Side-chain swaps in a nanobody designed against ClpS

The target was ClpS, the adapter protein of the ATP-dependent Clp protease, from an unclassified Rhizobium: MSDNDIALKPKARSKPKLDRPKLYKVILVNDDFTPREFVIMVLKAVFRMSEETGYRVMLTAHKLGTSVVVVCAKDIAETKAKEAVDFGKEAGFPLMFVTEPEE

The starting nanobody was: QVQLVESGGGSVQAGGSLRLSCAASGNTSFINVVGWFRQAPGKEREGVAALLVFNGKTYYADSVKGRFTVSLDNAKNTVYLQMNSLKPEDTALYYCAASMGLLSGFLTNLGTIDYWGQGTQVTVSA

Folding the sequences together gives this model.
Amino acid sequence: MSDNDIALKPKARSKPKLDRPKLYKVILVNDDFTPREFVIMVLKAVFRMSEETGYRVMLTAHKLGTSVVVVCAKDIAETKAKEAVDFGKEAGFPLMFVTEPEE
Amino acid sequence: QVQLVESGGGSVQAGGSLRLSCAASGNTSFINVVGWFRQAPGKEREGVAALLVFNGKTYYADSVKGRFTVSLDNAKNTVYLQMNSLKPEDTALYYCAASMGLLSGFLTNLGTIDYWGQGTQVTVSA
């Protein structure tokens, strides 16, 4: 048992909400060169989307410039964004996913 | 699920040619990389050729470059391996393989392969 949990009212060690991981968005960035079918394939493979959801995410990025793909822990967001970008790199497309903190 | 069925194996004299086929069935929409591996008696399975599905770009083991060509017929969901100038050391059981993951590591790390065929025998006599 740690006195840190009691001493400072929700701020120290092992506290439930204390220091919980910040969540991060993975964001698809629109480009004019990556085929839409490829974007949808990556969304399905890396982010486990259905084809319908992948299509909607792709279309949102097309219309608005970006689309939020998923919100998750920082390490997972960065790993998945990198994997998705690597699919594009291997295929010769400028496919871009970025991460940023959710606020 | 994806199922891969190879055909086209057989016996041929050194210098000859064979064309292997691999018919893919099932839900192939997630497949990113397809290719061929081989296993000679007493040896470990090794990568031979790979193809990226979306752009058709191909990659080969050094031992087969210039002699083997991998190709894909999307209309038939069929992967081919054209093998020319065959040598006795090409004798092996040849496997079709497919991956939903990255090309990186496909030919060198068997753990990246999601689907395997049962293999077709190629025998090259001197």
């Amino acid at each position: 048992m740690s006195d840190n949990d009691i001493a400072l009212k929700p701020k120290a060690r092992s506290k439930p909400k204390l220091d919980r991981p910040k969540l991060y968005k993975v964001i698809l960035v629109n480009d004019d060169f990556t085929p839409r079918e490829f974007v949808i394939m990556v969304l399905k493979a890396v982010f486990r989307m259905s084809e319908e959801t992948g299509y909607r995410v792709m279309l949102t990025a097309h219309k608005l410039g970006t689309s939020v793909v998923v919100v998750c822990a920082k390490d997972i967001a960065e790993t998945k964004a990198k994997e998705a970008v690597d699919f594009g790199k291997e295929a010769g497309f400028p496919l871009m996913f970025v991460t940023e903190p959710e606020e | 699920q994806v199922q891969l069925v190879e055909s086209g194996g057989g016996s041929v004299q050194a210098g000859g040619s064979l064309r292997l086929s691999c018919a893919a069935s099932g839900n192939t929409s997630f497949i990113n990389v397809v290719g061929w591996f081989r296993q000679a008696p007493g040896k470990e399975r090794e990568g031979v050729a790979a193809l990226l599905v979306f752009n058709g770009k191909t990659y080969y083991a050094d031992s087969v470059k210039g002699r083997f060509t991998v190709s894909l017929d999307n209309a038939k969901n069929t992967v081919y391996l054209q093998m020319n100038s065959l040598k006795p050391e090409d004798t092996a059981l040849y496997y079709c393989a497919a991956s939903m993951g990255l090309l990186s590591g496909f030919l060198t790390n068997l753990g990246t392969i999601d689907y395997w065929g049962q293999g077709t025998q190629v025998t090259v006599s001197a």

Residues are numbered sequentially along each chain, without antibody numbering conventions. All structures and binding outcomes here were computed, not measured.

The site spanned two helical stretches of the target, one bearing E37, F38, M41 and K44, the other D86, F87, E90 and A91, with G92 and F93 in the following loop. The nanobody met it with F30 and N32 from CDR1, L52, F54 and N55 from CDR2, and L102, L103 and S104 from CDR3. Every trial was compared with the parent sequence, the best design up to that point.

The first trial swapped L to I at position 102, where the leucine rested against the target's D86, F87 and E90. The variant scored far below the parent sequence and had no reliable pose. Isoleucine is just as large, but it branches nearer the backbone, so shape may have been the problem.

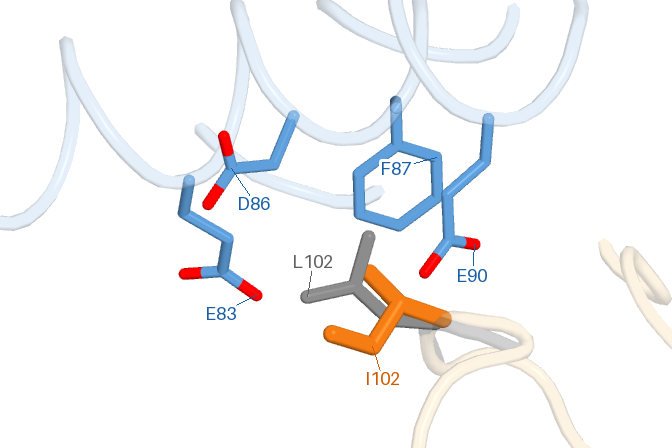
L to I at position 102, overlaid on the parent's pose near target E83, D86, F87 and E90, with the old side chain gray, the new one orange and target residues blue. The close-ups each come from a single predicted structure, whose polar contacts are dashed; the discussion ignores those that don't recur across predictions.

The second trial combined F to E at position 30, F to I at position 54 and N to W at position 55. F30 had leaned on the target's K44, F54 had covered E37, F38 and M41, and N55 had hydrogen-bonded to the A91 backbone. The modelled interaction got much weaker, with no convincing placement. Losing the aromatic rings could have hurt, as could the bulky tryptophan, but the effects could not be separated.

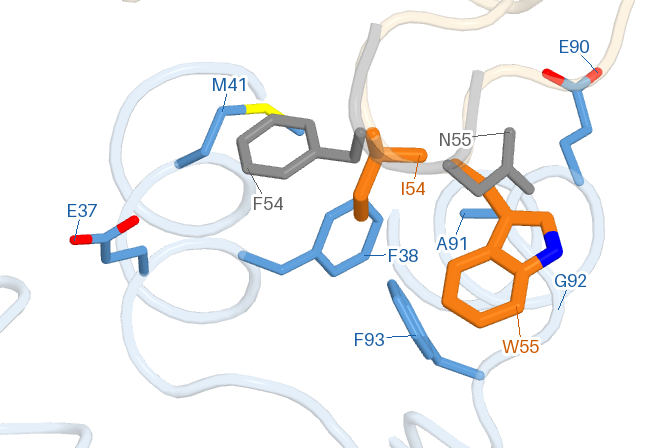
F to I at position 54 and N to W at position 55, overlaid on the parent's pose near target E37, F38, M41 and A91.

The third trial tried L to N at position 102, replacing the leucine beside the target's D86, F87 and E90. This was expected to reduce affinity sharply, and the pose was uncertain. Asparagine branches like leucine but is polar. Together with the isoleucine result, that suggested a need for both leucine's shape and its greasiness.

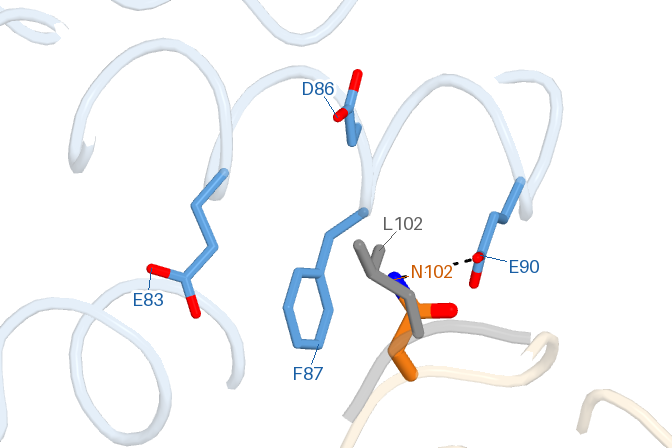
L to N at position 102, with target E83, D86, F87 and E90.

In the fourth trial, S to R at position 29 replaced a CDR1 serine that only grazed the target's M41 and K44. The variant was expected to be a much stronger binder and became the parent sequence. R29 formed salt bridges with the target's E37 and E51, while neighboring F30 gained contact with I40, M41 and E51. The long, positive side chain probably anchored the loop and helped seat that ring.

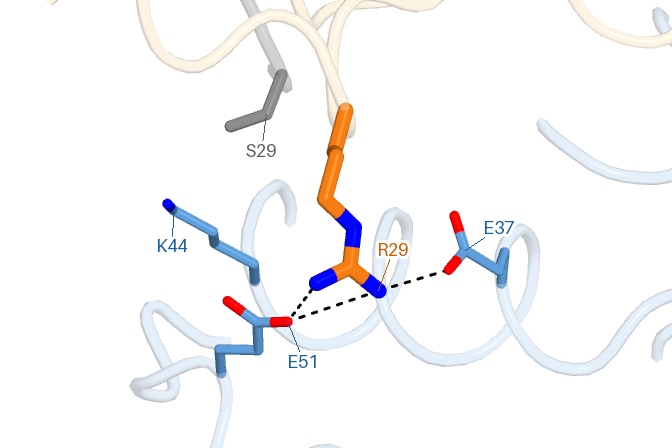
S to R at position 29, with target E37, K44 and E51.

The fifth trial made three swaps: L to R at position 52, N to I at position 55 and L to I at position 103. L52 had touched the target's E90, N55 had touched and hydrogen-bonded to A91, and the L103 backbone had bonded to E90. The combination scored far below the parent sequence, and no dependable pose emerged. Crowding around E90 and A91 was plausible, though no single swap could be blamed.

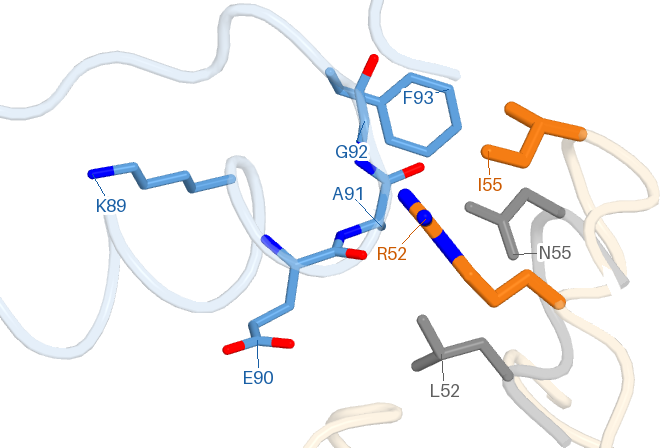
N to I at position 55 and L to R at position 52, with target K89 through F93.

The sixth trial changed N to L at position 32, where the asparagine lay against the target's M41 and F87. Predicted affinity dropped steeply, and the binder could not be placed with confidence. Leucine would seem to suit such hydrophobic neighbors, so the contacts did not explain this result.

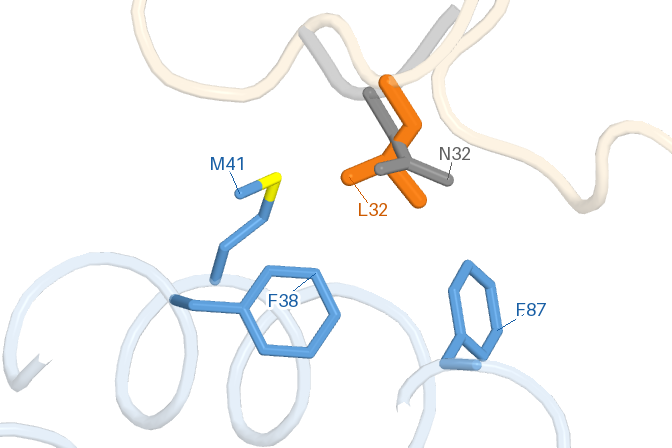
N to L at position 32, with target F38, M41 and F87.

The seventh trial put L to F at position 52, whose leucine sat against the target's E90. The result was expected to be a far weaker binder and lacked a trustworthy pose. A rigid ring may have been too large for the space.

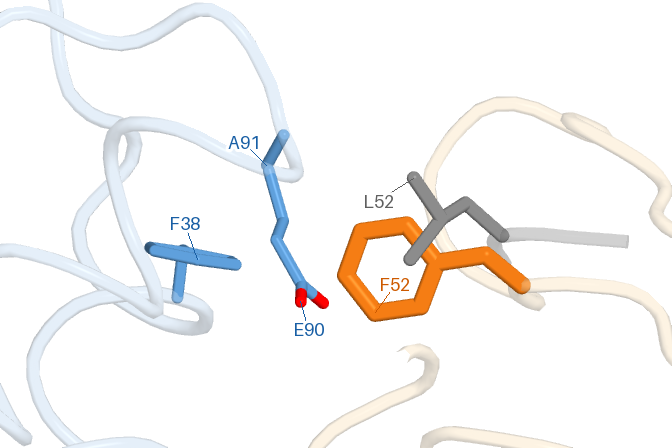
L to F at position 52, with target F38, E90 and A91.

The eighth trial was G to R at position 105, a CDR3 glycine with no lasting target contact. The modelled interaction got stronger, and the swap was carried forward. R105 made a salt bridge with the target's E83, and the binder's S104 added a hydrogen bond to E90. Arginine's reach likely brought an unused acidic residue into play.

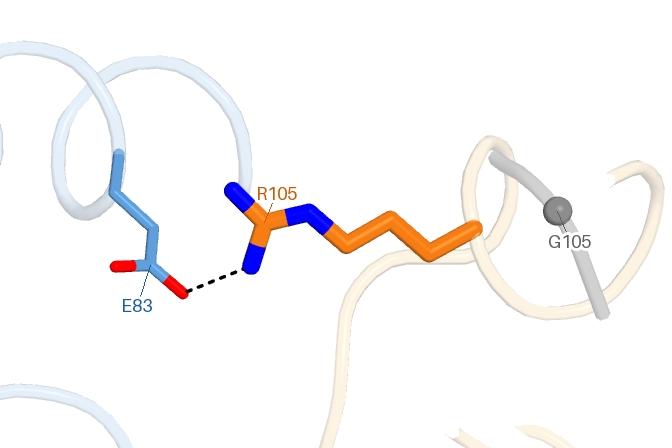
G to R at position 105, with target E83.

In the ninth trial, R to I at position 29 replaced the arginine paired with the target's E37 and E51. The variant scored far below the parent sequence. I29 made no persistent contact, presumably because it had neither the length nor the charge to engage the glutamates.

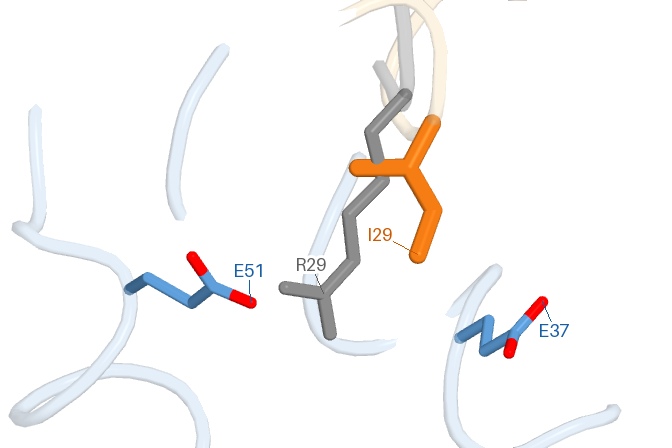
R to I at position 29, with target E37 and E51.

The tenth trial brought together N to S at position 55, K to R at position 57 and M to R at position 100. N55 had bonded to the target's A91 backbone, K57 had no regular partner, and M100 had brushed M41, A45 and F87. The set was expected to enhance affinity, and all three entered the parent sequence. S55 kept the hydrogen bond and nestled against A91. R57 bonded to the E90 backbone and, along with L52, gained contact with A91, while R100 stayed peripheral. A closer fit around this helix end may explain the gain, but no swap was tested alone.

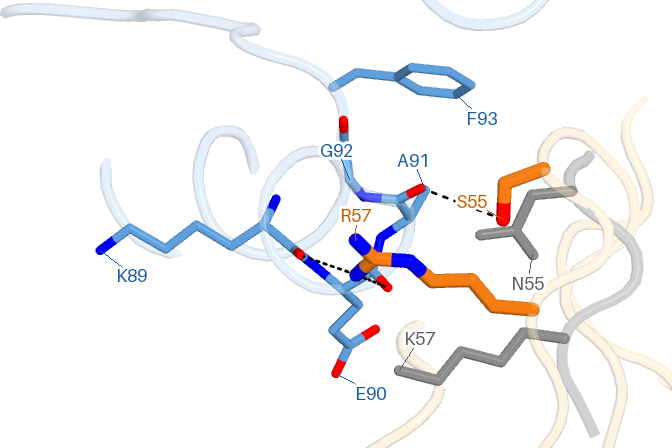
N to S at position 55 and K to R at position 57, with target K89 through F93.

The eleventh trial swapped G to P at position 101, a glycine in faint contact with the target's F87. The modelled interaction became much weaker, leaving no credible pose. Proline restricts the backbone and may have distorted the loop just ahead of L102.

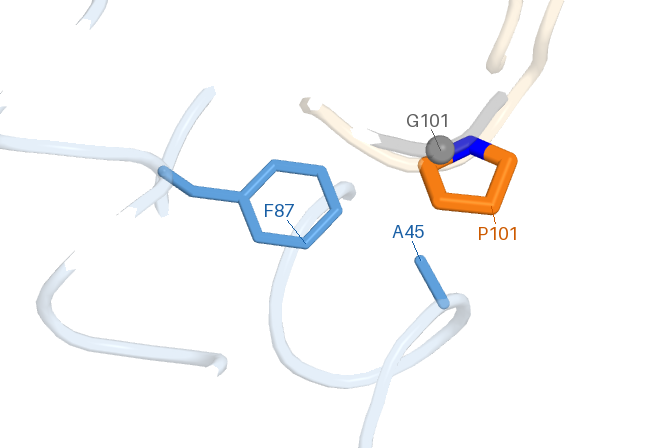
G to P at position 101, overlaid on the parent's pose near target A45 and F87.

The twelfth trial joined F to I at position 30, L to F at position 52 and L to G at position 103. F30 had lain across the target's I40, M41, K44 and E51, L52 had met E90 and A91, and the L103 backbone had bonded to E90. The variant scored far below the parent sequence, with its placement unresolved. F52 had already been costly alone, so little could be concluded about the other swaps.

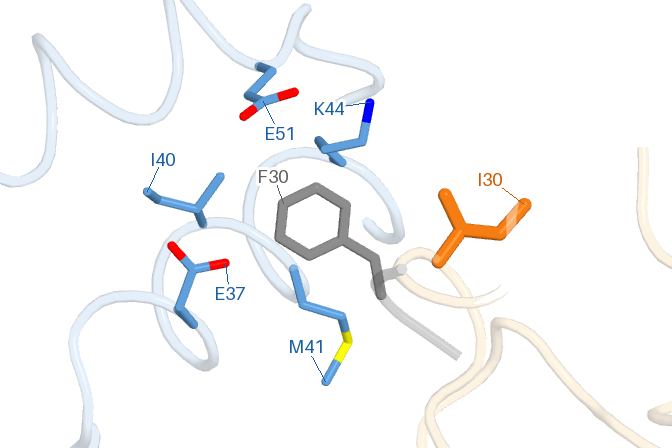
F to I at position 30, overlaid on the parent's pose near target E37, I40, M41, K44 and E51.

The thirteenth trial changed F to R at position 54, where the ring contacted the target's E37, F38, M41 and F93. This was expected to reduce affinity greatly. R54 held on to F38 only, and the binder's R29 lost E37 while F30 lost I40. Despite the nearby glutamate, this largely hydrophobic patch apparently preferred a broad ring to a charge.

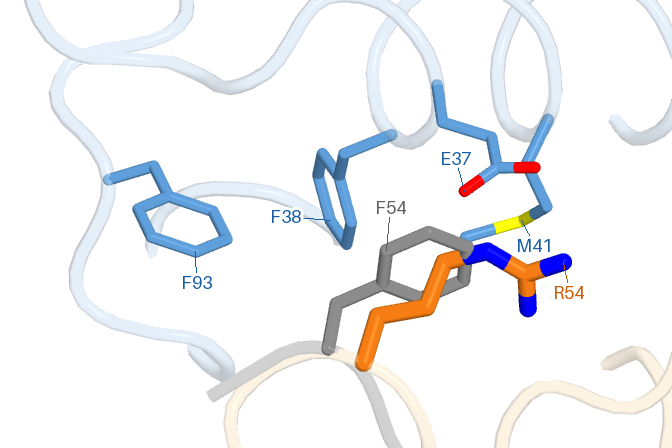
F to R at position 54, with target E37, F38, M41 and F93.

The fourteenth trial was S to G at position 55, whose serine touched the target's A91 and bonded to its backbone. The variant was expected to be a much weaker binder. G55 merely skimmed A91 and F93. In CDR1, R29 lost E37 and sat close to the target's like-charged K44, and F30 slipped off I40 and M41. The hydrogen bond, which both asparagine and serine supplied, may have steadied the whole pose.

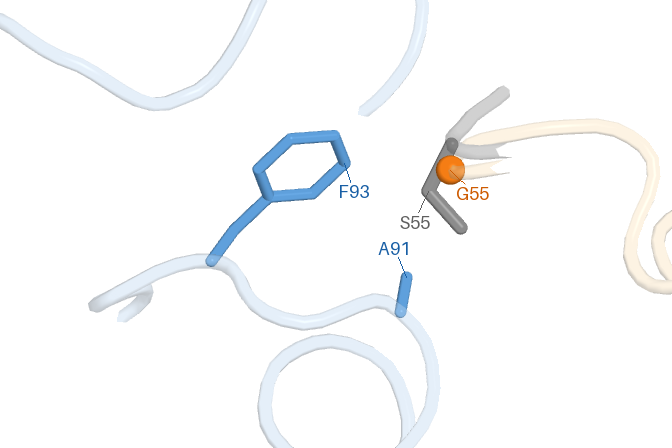
S to G at position 55, with target A91 and F93.

In the fifteenth trial, R to V at position 29 replaced the partner of the target's E37 and E51. The modelled interaction got weaker. V29 only brushed M41, and F30 came away from I40, M41 and E51. As with serine and isoleucine, a shorter, neutral residue seemed unable to anchor the loop, although the contacts left unclear why valine cost less than isoleucine.

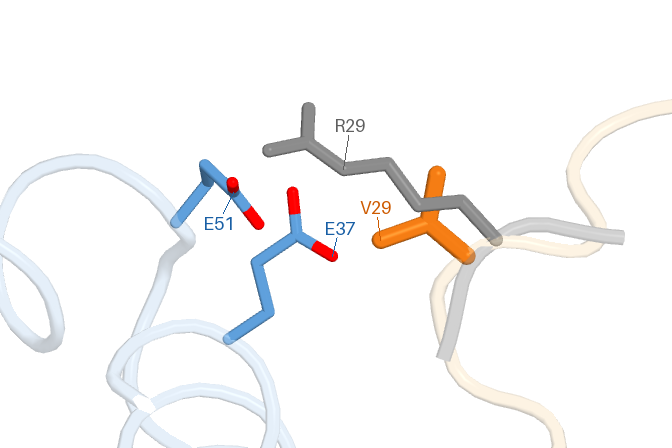
R to V at position 29, with target E37 and E51.

The sixteenth trial made the swap R to D at position 100, where the arginine lightly touched the target's M41, A45 and F87. It scored about level with the parent sequence, which was retained. D100 kept the same marginal contacts. Since reversing the charge mattered so little, R100 probably contributed little to the tenth trial's gain.

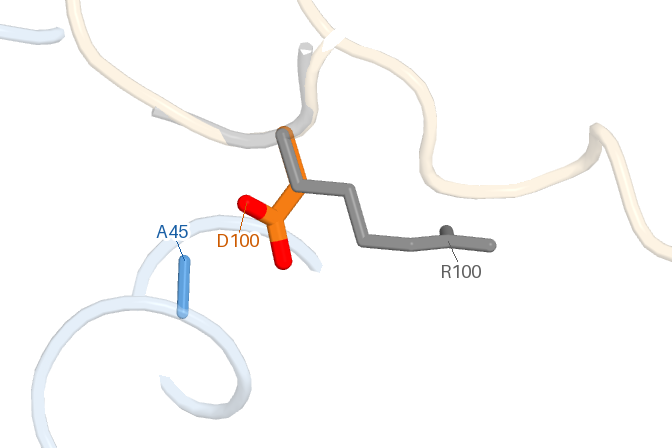
R to D at position 100, with target A45.

The best design was the one from the tenth trial, carrying R29, S55, R57, R100 and R105. It scored far above the starting nanobody and had a confidently predicted interface. Its sequence was: QVQLVESGGGSVQAGGSLRLSCAASGNTRFINVVGWFRQAPGKEREGVAALLVFSGRTYYADSVKGRFTVSLDNAKNTVYLQMNSLKPEDTALYYCAASRGLLSRFLTNLGTIDYWGQGTQVTVSA

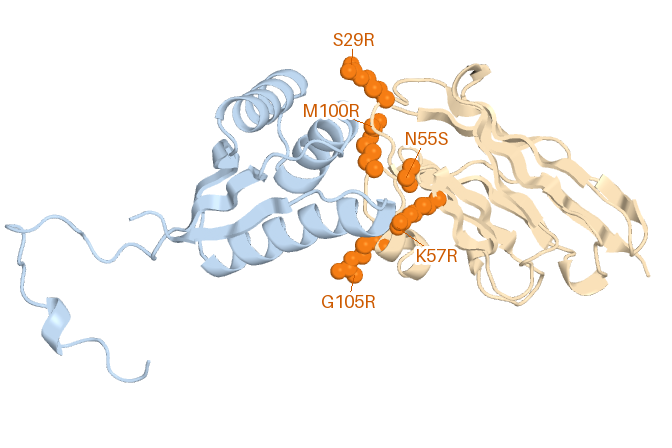
The final complex, with the target pale blue, the binder pale orange and side chains that differ from the start as orange spheres.

For this target, the predictions favored nonpolar packing flanked by long, positive side chains. On the binder, that meant aromatic F54 against the target's F38, M41 and F93, F30 across I40, M41 and K44, and leucine at position 102 against F87. Arginine at position 29, reaching E37 and E51, gave the largest predicted gain. Arginine at position 105 also helped, though its salt bridge to E83 was not among the final design's steady contacts. Around the target's E90 and A91, the favored arrangement had leucine at position 52, a small hydrogen-bond donor at 55, arginine at 57, and backbone bonds from 103 and 104. Position 100 accepted either charge. The predictions argued against short, neutral residues at 29, leucine in place of N32, a ring at 52, arginine at 54, glycine at 55, proline at 101, and even close relatives of leucine at 102.